Q: The target is a CSN8/PSMD8/EIF3K domain-containing protein from Daphniidae.

Target sequence: MSSKVVLFESTAQELEKQELEGASGLALADLHSQLLSIYLCNFDLCNAKFLWKRISNEEKTTFPLLGQIWEVGQKLWLKEHNSVFNLLRNTSWPPSIEPYMSCLEENLRLKSLQLIGKAYLSITSATFTELVGYVDHPEDAEKLLAKLQEEQGWTCDSASQLIIPKRQTAQNVPLMRNEEQLQSLTQFVSFLEN

Starting nanobody, numbered sequentially along the chain: EVQLLESGGGEVQPGGSLRLSCAASGFTFDIYDMSWYRQAPGKQREWVSIIFYSGRTAYAESVKGRFTISRDNAKNTLYLQMSSLRAEDTAVYYCARETLNLAGLLGSSSDYWGQGTLVTVKP

A model of the two together, with the target as the first chain:
Amino acid sequence: MSSKVVLFESTAQELEKQELEGASGLALADLHSQLLSIYLCNFDLCNAKFLWKRISNEEKTTFPLLGQIWEVGQKLWLKEHNSVFNLLRNTSWPPSIEPYMSCLEENLRLKSLQLIGKAYLSITSATFTELVGYVDHPEDAEKLLAKLQEEQGWTCDSASQLIIPKRQTAQNVPLMRNEEQLQSLTQFVSFLEN
Amino acid sequence: EVQLLESGGGEVQPGGSLRLSCAASGFTFDIYDMSWYRQAPGKQREWVSIIFYSGRTAYAESVKGRFTISRDNAKNTLYLQMSSLRAEDTAVYYCARETLNLAGLLGSSSDYWGQGTLVTVKP
């Protein structure tokens, strides 16, 4: 059964309900911080932008965490993916937000893997490590590559240190799909590239 | 053959603690993300926590601050340390192996599950 990222879907629905019921002060800022982060980790940048616009300037000034979260959203909006990895690693997120930011990082890494699998005939180990956001943790890049080899059929030529993605699985999104699926993919890619 | 076996469940008083274990075999444990889920009587299975192969963790809001997920890659074992237990934590707890979902836009999916271990917190 296909679904969105559902790890936090019920939490988002409850937070949206509480916002409509009239939270205020610190409780509202905490609600907004969590909801904004959940939208970002799902790449729901439209709802993230709408939320950012409806948060008052007084709330933004009083609770600067909101601006830190939105900086991540701005980098996603501008498609500065390496900057997003750097922000996520170099920011100490409070416990109320940290799981959503971890989810965002992993989801962004999955998108990088999808791009590598579609765009590269081969890729150097160094470029792979950079694109998946593991420059400072090459051991994690090695584990990720091992999982890709075991699950997805990727290969690595140790003599040349080239990684060869499995192209035959790249047919998961048919090029002759109907307008709705193509439009959805185009909107997502256009948003991230802009 | 991939096998996951949970243990450590039992009865406990409110405010008590339990440590669940999940013994894994049949795969290269240290490269997979691992999760705990739970299912209370009459309810849908819900996600509790995940530990990524990198060591990063995430928790459902309902257990954050009370539960700690960990792994011992040398022993191929996943753990869930539960503290400050409440009656609503009563459920069968399952460990699961997460696999990459390169076909979707977001997320991961669980491909193997254990049989579960029962945790009962007395009312």

All structures and changes in binding here are predictions, not measurements.

The first candidate is D111T, in the binder's CDR3, where the aspartate has no lasting contact with the target. What happens?

A: It is predicted to weaken binding, so the starting design stays. The model cannot place the mutant on the target reliably, and the contacts do not explain why.

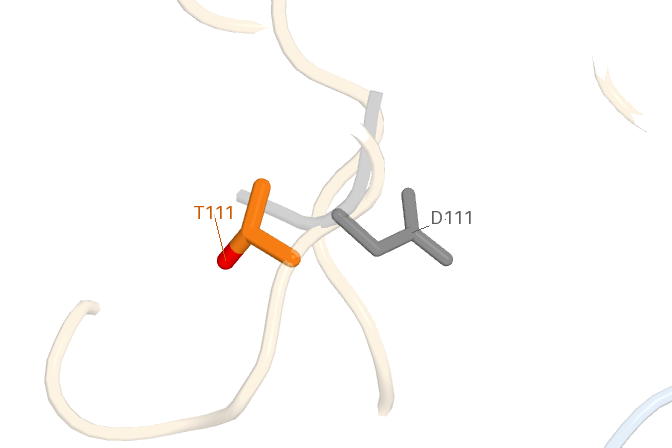
Close-up of D111T, with the old side chain gray and the new one orange; target residues are blue in close-ups, but none is near enough to appear here. Only one of the repeated predictions is pictured each time, with dashes for its possible hydrogen bonds; a bond that most other predictions lack is treated as absent in the text.

Q: What about Y53F+T99N? In CDR2, Y53 hydrogen-bonds to target Y134 and lies against it and D140, K143, L144 and K147. In CDR3, T99 hydrogen-bonds to target E151.

A: The pair is predicted to be harmless but no help, and is not kept. F53 and N99 touch the same target residues without the hydrogen bonds, and binder L106 picks up target L7. Either those bonds matter little or the two mutations offset each other.

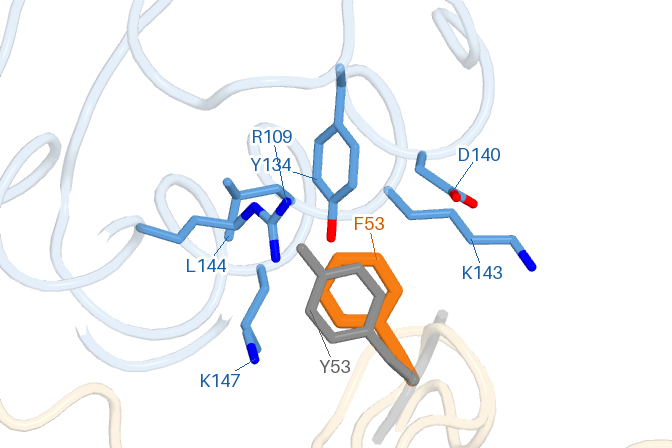
Y53F among target R109, Y134, D140, K143, L144 and K147.

Q: How does A103T+L105P fare? Both sit in CDR3, where A103 only grazes target Q114 and L105 grazes target F188.

A: This is a better predicted binder and becomes the best design so far. T103 rests against target Q168, while P105 has no stable partner. Binder T28 gains hydrogen bonds to target E150, and binder L100 reaches target L110. In exchange, binder D33 loses its salt bridge to target K147, and binder Y53 stops packing against target Y134 and L144. Proline may restrain the loop while threonine adds contact surface, but neither can be credited alone.

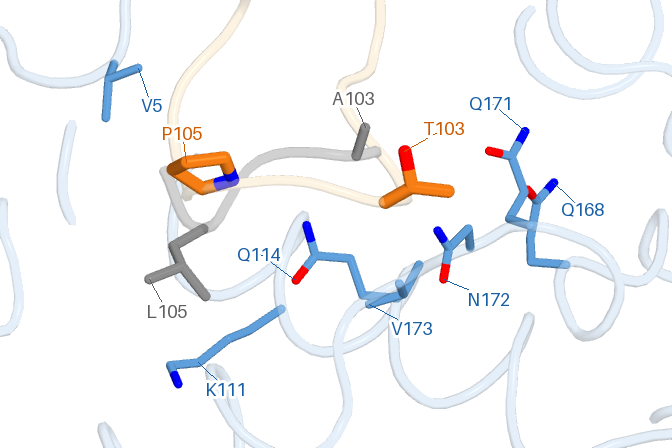
A103T+L105P, with target residues including K111, Q114 and Q168.

Q: Next is G107E+S109G, also in CDR3. G107 lightly brushes target K4, V5, N107 and L110, and S109 has no regular contact.

A: These mutations are expected to reduce affinity sharply and are dropped. No convincing bound arrangement emerges. Glutamate may be too bulky for the space around the glycine, or the new glycine may loosen the loop.

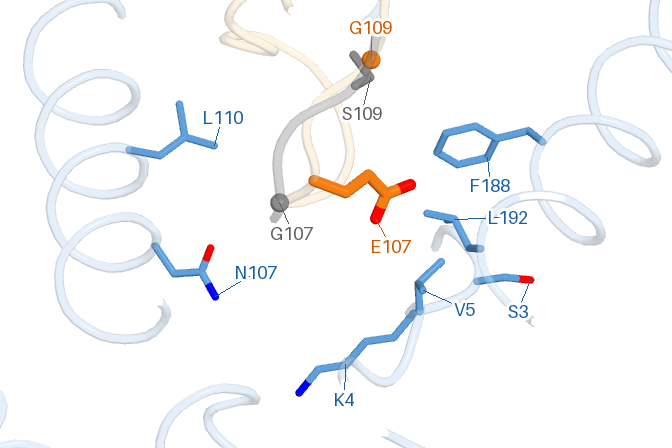
G107E+S109G, with target residues including K4, V5, N107 and L110.

Q: And T99D+D111I in CDR3? T99 hydrogen-bonds to target E151, and D111 now holds its negative charge near that same glutamate.

A: Predicted binding is about the same, so neither is carried forward. I111 makes no steady contact, while D99 lies against target E151, plausibly trading one repulsion for another. Binder Y53 gains a hydrogen bond to target D140, but binder Y32, W47 and F52 lose their packing against target E150, L7 and E106, respectively. Evidently D111 can be replaced in some settings.

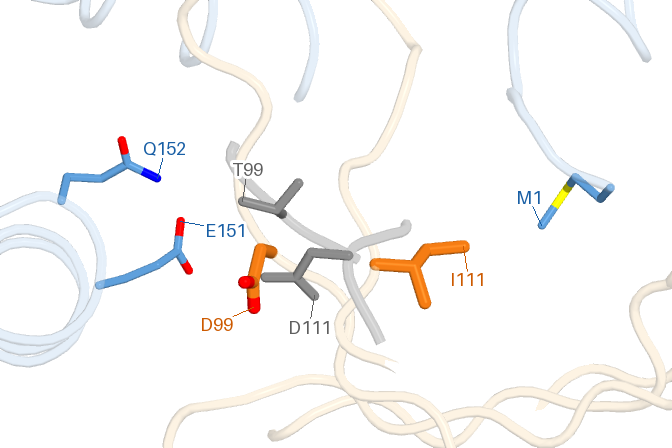
T99D+D111I beside target M1, E151 and Q152.

Q: What does P105L do? It restores the original CDR3 leucine in place of a proline with no stable target contact.

A: It is predicted to be very harmful, so proline stays. The mutant has no dependable position on the target. Since the proline has no steady contact to lose, the effect probably involves loop shape, with leucine fitting poorly once T103 is present.

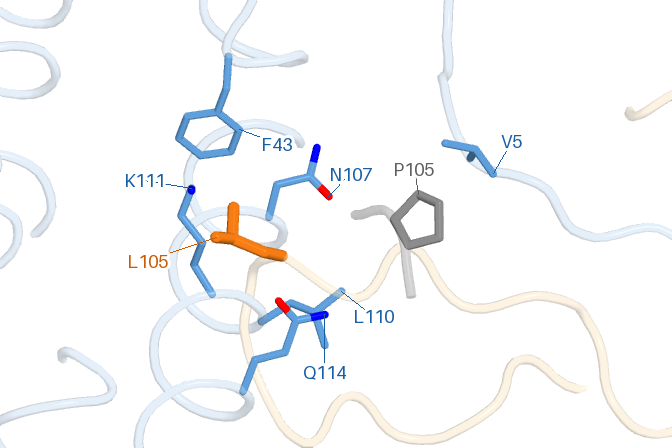
P105L laid onto the earlier design's pose, near target V5, F43, N107, L110, K111 and Q114.

Q: What about Y53F by itself? At this point the CDR2 tyrosine hydrogen-bonds to target Y134 and leans on target K143.

A: It is predicted to strengthen binding and joins the best design so far. F53 nestles against target Y134, D140, K143 and L144, although binder Y32 loses target E151 and binder L100 loses target L110. Without a hydroxyl to satisfy, the ring may settle more fully into this partly nonpolar patch. The earlier neutral result could reflect either T99N or the different CDR3 background.

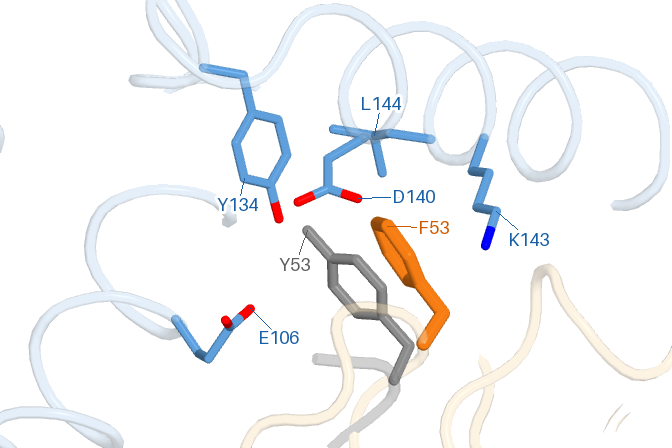
Y53F with target E106, Y134, D140, K143 and L144.

Q: Consider Y32E+L100K. In CDR1, Y32 touches target K147 and E150 and hydrogen-bonds to the latter. In CDR3, L100 sits against target L113, K147 and L148, with backbone hydrogen bonds to E151 and Q152.

A: This candidate is a far poorer predicted binder and is set aside. Its complex cannot be modelled with confidence. Putting a charge among the target's leucines is probably costly, as is bringing a glutamate near target E150, but the two effects cannot be separated.

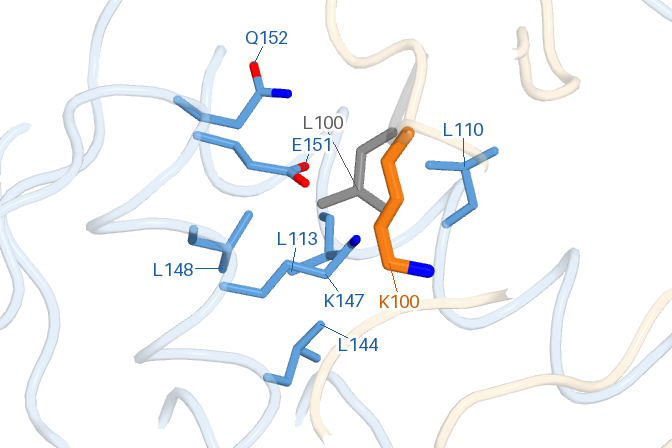
L100K, with target residues including L113, K147, L148 and E151.

Q: What happens with D33A in CDR1? The aspartate currently makes only glancing contact with target K147.

A: Binding is predicted to weaken greatly, and D33 is retained. The alanine variant finds no reliable placement. D33 forms a salt bridge with target K147 in the starting design, so its charge may matter more than the light contact suggests.

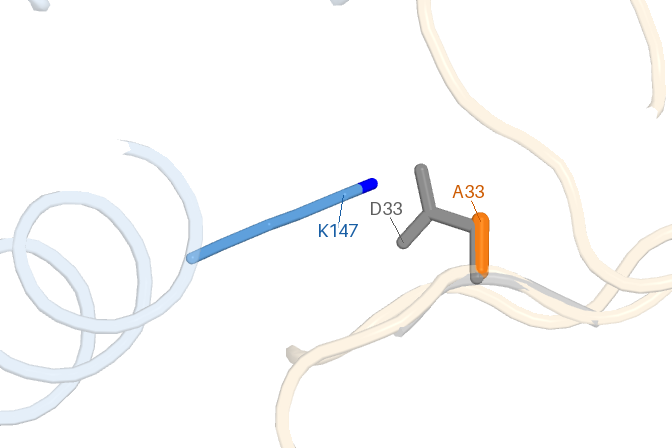
D33A laid onto the earlier design's pose, beside target K147.

Q: And N101Y? This CDR3 asparagine is linked to target Q114 by a backbone hydrogen bond.

A: A large loss of affinity is expected, so the asparagine remains. The way the mutant would sit is uncertain. A backbone bond could in principle survive the swap, which suggests that the large ring crowds the site or reshapes the loop.

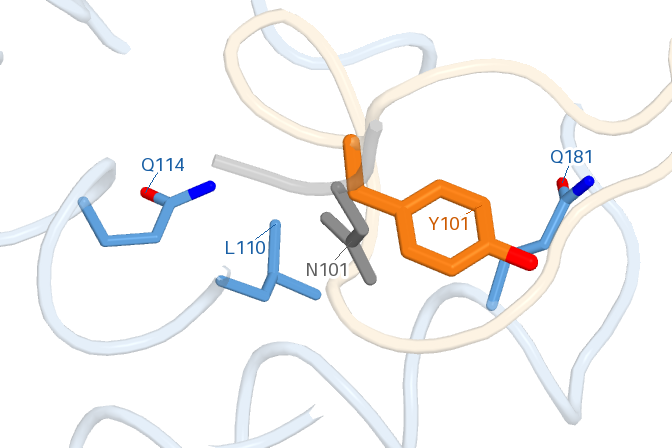
N101Y near target L110, Q114 and Q181.

Q: How about Y112F, at the end of CDR3, where the tyrosine has no consistent target contact?

A: It is predicted to be harmless, with no gain, and is not adopted. Phenylalanine makes no consistent contact either, so the hydroxyl appears to matter little here.

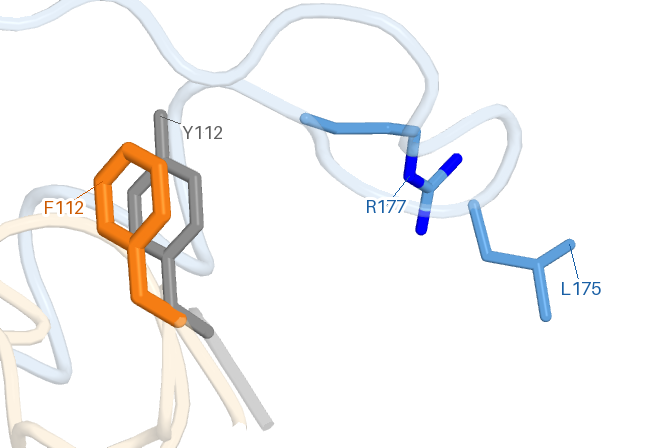
Y112F with target L175 and R177.

Q: What about I31L in CDR1? The isoleucine lies along target K143, A146 and K147.

A: Predicted affinity hardly moves, and I31 stays. Leucine covers the same residues, suggesting that this stretch of target helix accepts either shape of aliphatic side chain.

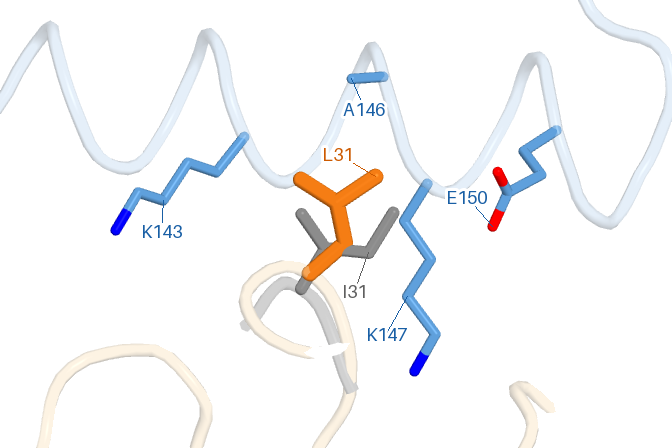
I31L against target K143, A146, K147 and E150.

Q: The next candidate is F52N+L102T. In CDR2, F52 rests on target E106. In CDR3, L102 contacts target L113, Q152 and W154, with a backbone hydrogen bond to Q114.

A: Together they are predicted to be very harmful, and both are discarded. No trustworthy complex results. Each replaces a hydrophobic side chain with a smaller polar one, probably giving up buried surface, though either might account for most of the loss.

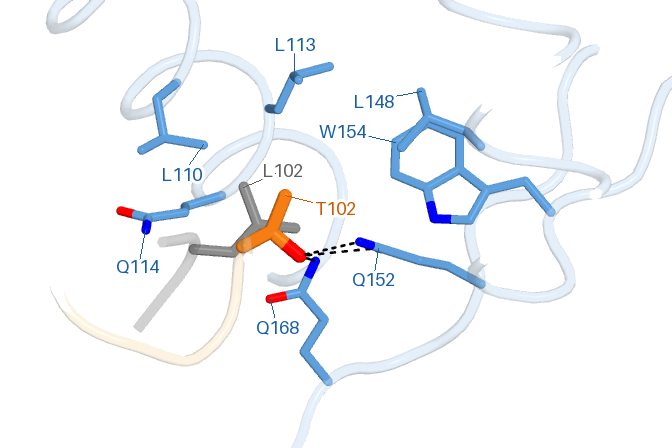
L102T, with target residues including L113, Q114, Q152 and W154.

Q: What does S110D do? This CDR3 serine just skims target M1 and S2.

A: It leaves predicted binding about level and is not kept. D110 only skims target M1. Binder R97 gains a salt bridge to target E151 as binder T99 loses its hydrogen bond there, and binder Y32 and F53 gain contact with target E151 and K147, respectively. These shifts may roughly balance.

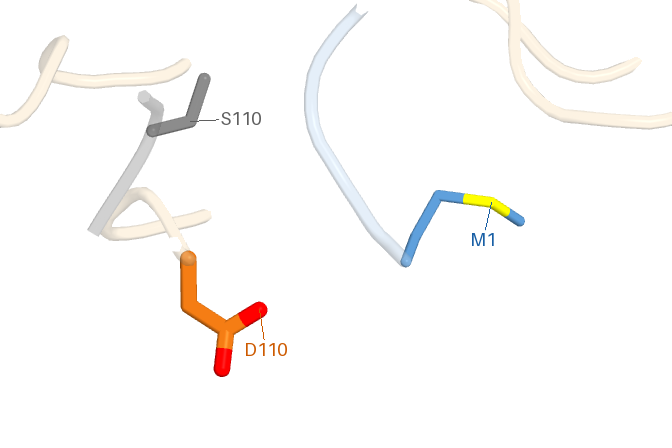
S110D near target M1, with the old binder laid onto the new pose.

Q: And A58I in CDR2, where the alanine has no sustained contact with the target?

A: This mutation is expected to enhance affinity greatly and enters the best design so far. I58 packs against target S102 and C103, and binder W47 gains target V5. Binder R56 gives up its hydrogen bond to target S102, settles against target E106 and comes near the like-charged target R109. The larger hydrophobic side chain probably fills a gap that alanine leaves open.

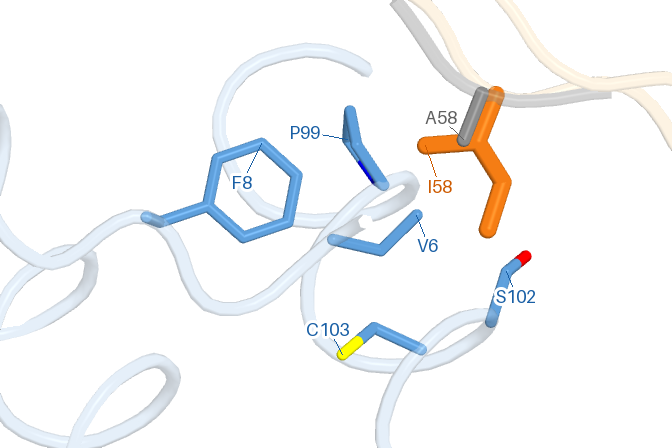
A58I among target V6, F8, P99, S102 and C103.

Q: How does P105Q fare? The CDR3 proline now faintly touches target K4.

A: The change is predicted to be harmless without being helpful, so P105 stays. Glutamine lies against target K4 and hydrogen-bonds to it. Proline is therefore not the only option in this background. The polar contact, which a leucine side chain cannot make, may compensate for lost rigidity.

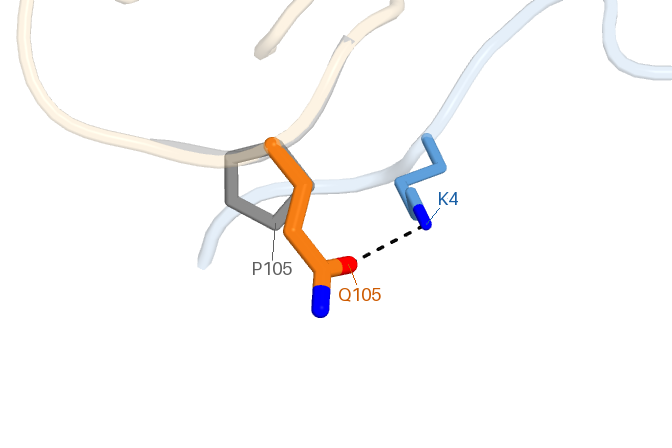
P105Q beside target K4.

Q: What about R56Q in CDR2? The arginine stretches across target S102, E105 and E106, forming salt bridges with both glutamates, while close to the positive target R109.

A: This is a poorer predicted binder, and R56 is kept. Glutamine touches only target S102, to which it hydrogen-bonds. Losing the salt bridges seems to cost more than that bond and any relief from repulsion can repay.

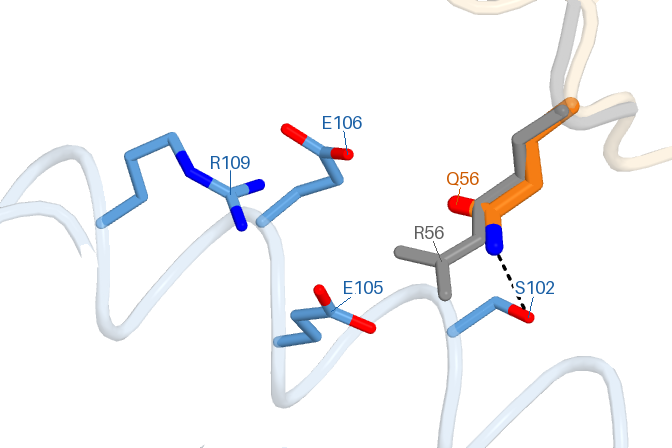
R56Q with target S102, E105, E106 and R109.

Q: And T103R in CDR3, where the threonine rests against target Q168?

A: Affinity is expected to stay much the same, and threonine remains. Arginine only brushes target Q114 and Q168. In the binder's framework, Y37 gains a hydrogen bond to target K4, while W47 loses target V5. Position 103 seems open enough to accommodate a long charged side chain.

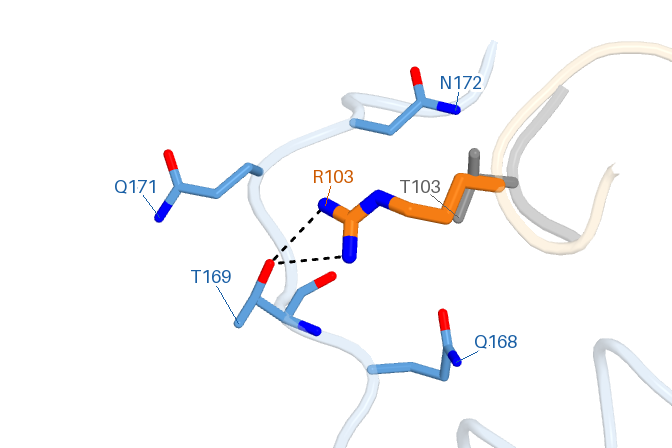
T103R near target Q168, T169, Q171 and N172.

Q: Which design is best overall?

A: The one carrying Y53F+A58I+A103T+L105P. It is a far better predicted binder than the start, with a confidently modelled interface.

Its sequence: EVQLLESGGGEVQPGGSLRLSCAASGFTFDIYDMSWYRQAPGKQREWVSIIFFSGRTIYAESVKGRFTISRDNAKNTLYLQMSSLRAEDTAVYYCARETLNLTGPLGSSSDYWGQGTLVTVKP

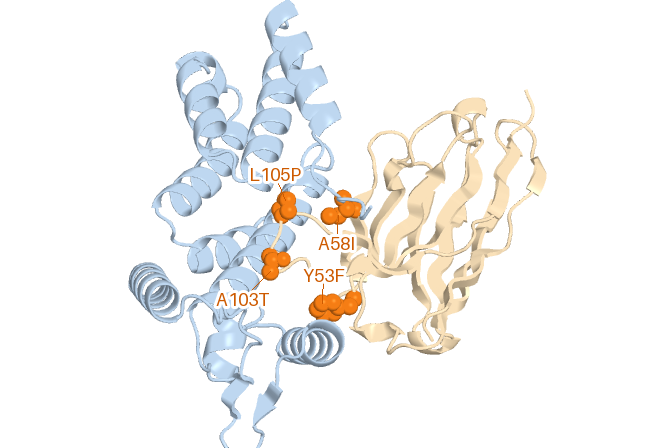
The whole final complex, with the target pale blue, the binder pale orange and side chains that differ from the start as orange spheres.

Q: What does this target want from a binder?

A: The predictions favor hydrophobic packing flanked by complementary charges. In CDR2, that means phenylalanine at 53 against target Y134 and L144, and isoleucine at 58 against target S102 and C103. They also favor a positive side chain at binder position 56 for target E105 and E106, and a negative one at 33 for target K147.

In CDR3, L100 and L102 cover the patch around target L113, L148 and W154, binder L106 meets target F43, and backbone hydrogen bonds tie the loop to target Q114, E151 and Q152. The binder's aromatic Y32, W47 and F52 extend the packing, along with isoleucine or leucine at 31. Threonine or arginine suits 103, and proline or glutamine suits 105.

The predictions disfavor removing the charge at binder position 33 or 56, tyrosine at 101, leucine at 105 alongside T103, and D111T. They also disfavor Y32E+L100K, F52N+L102T and G107E+S109G, each judged only as a pair. Positions with little contact call for care, since they can offer room for new packing but may also hold a loop in shape.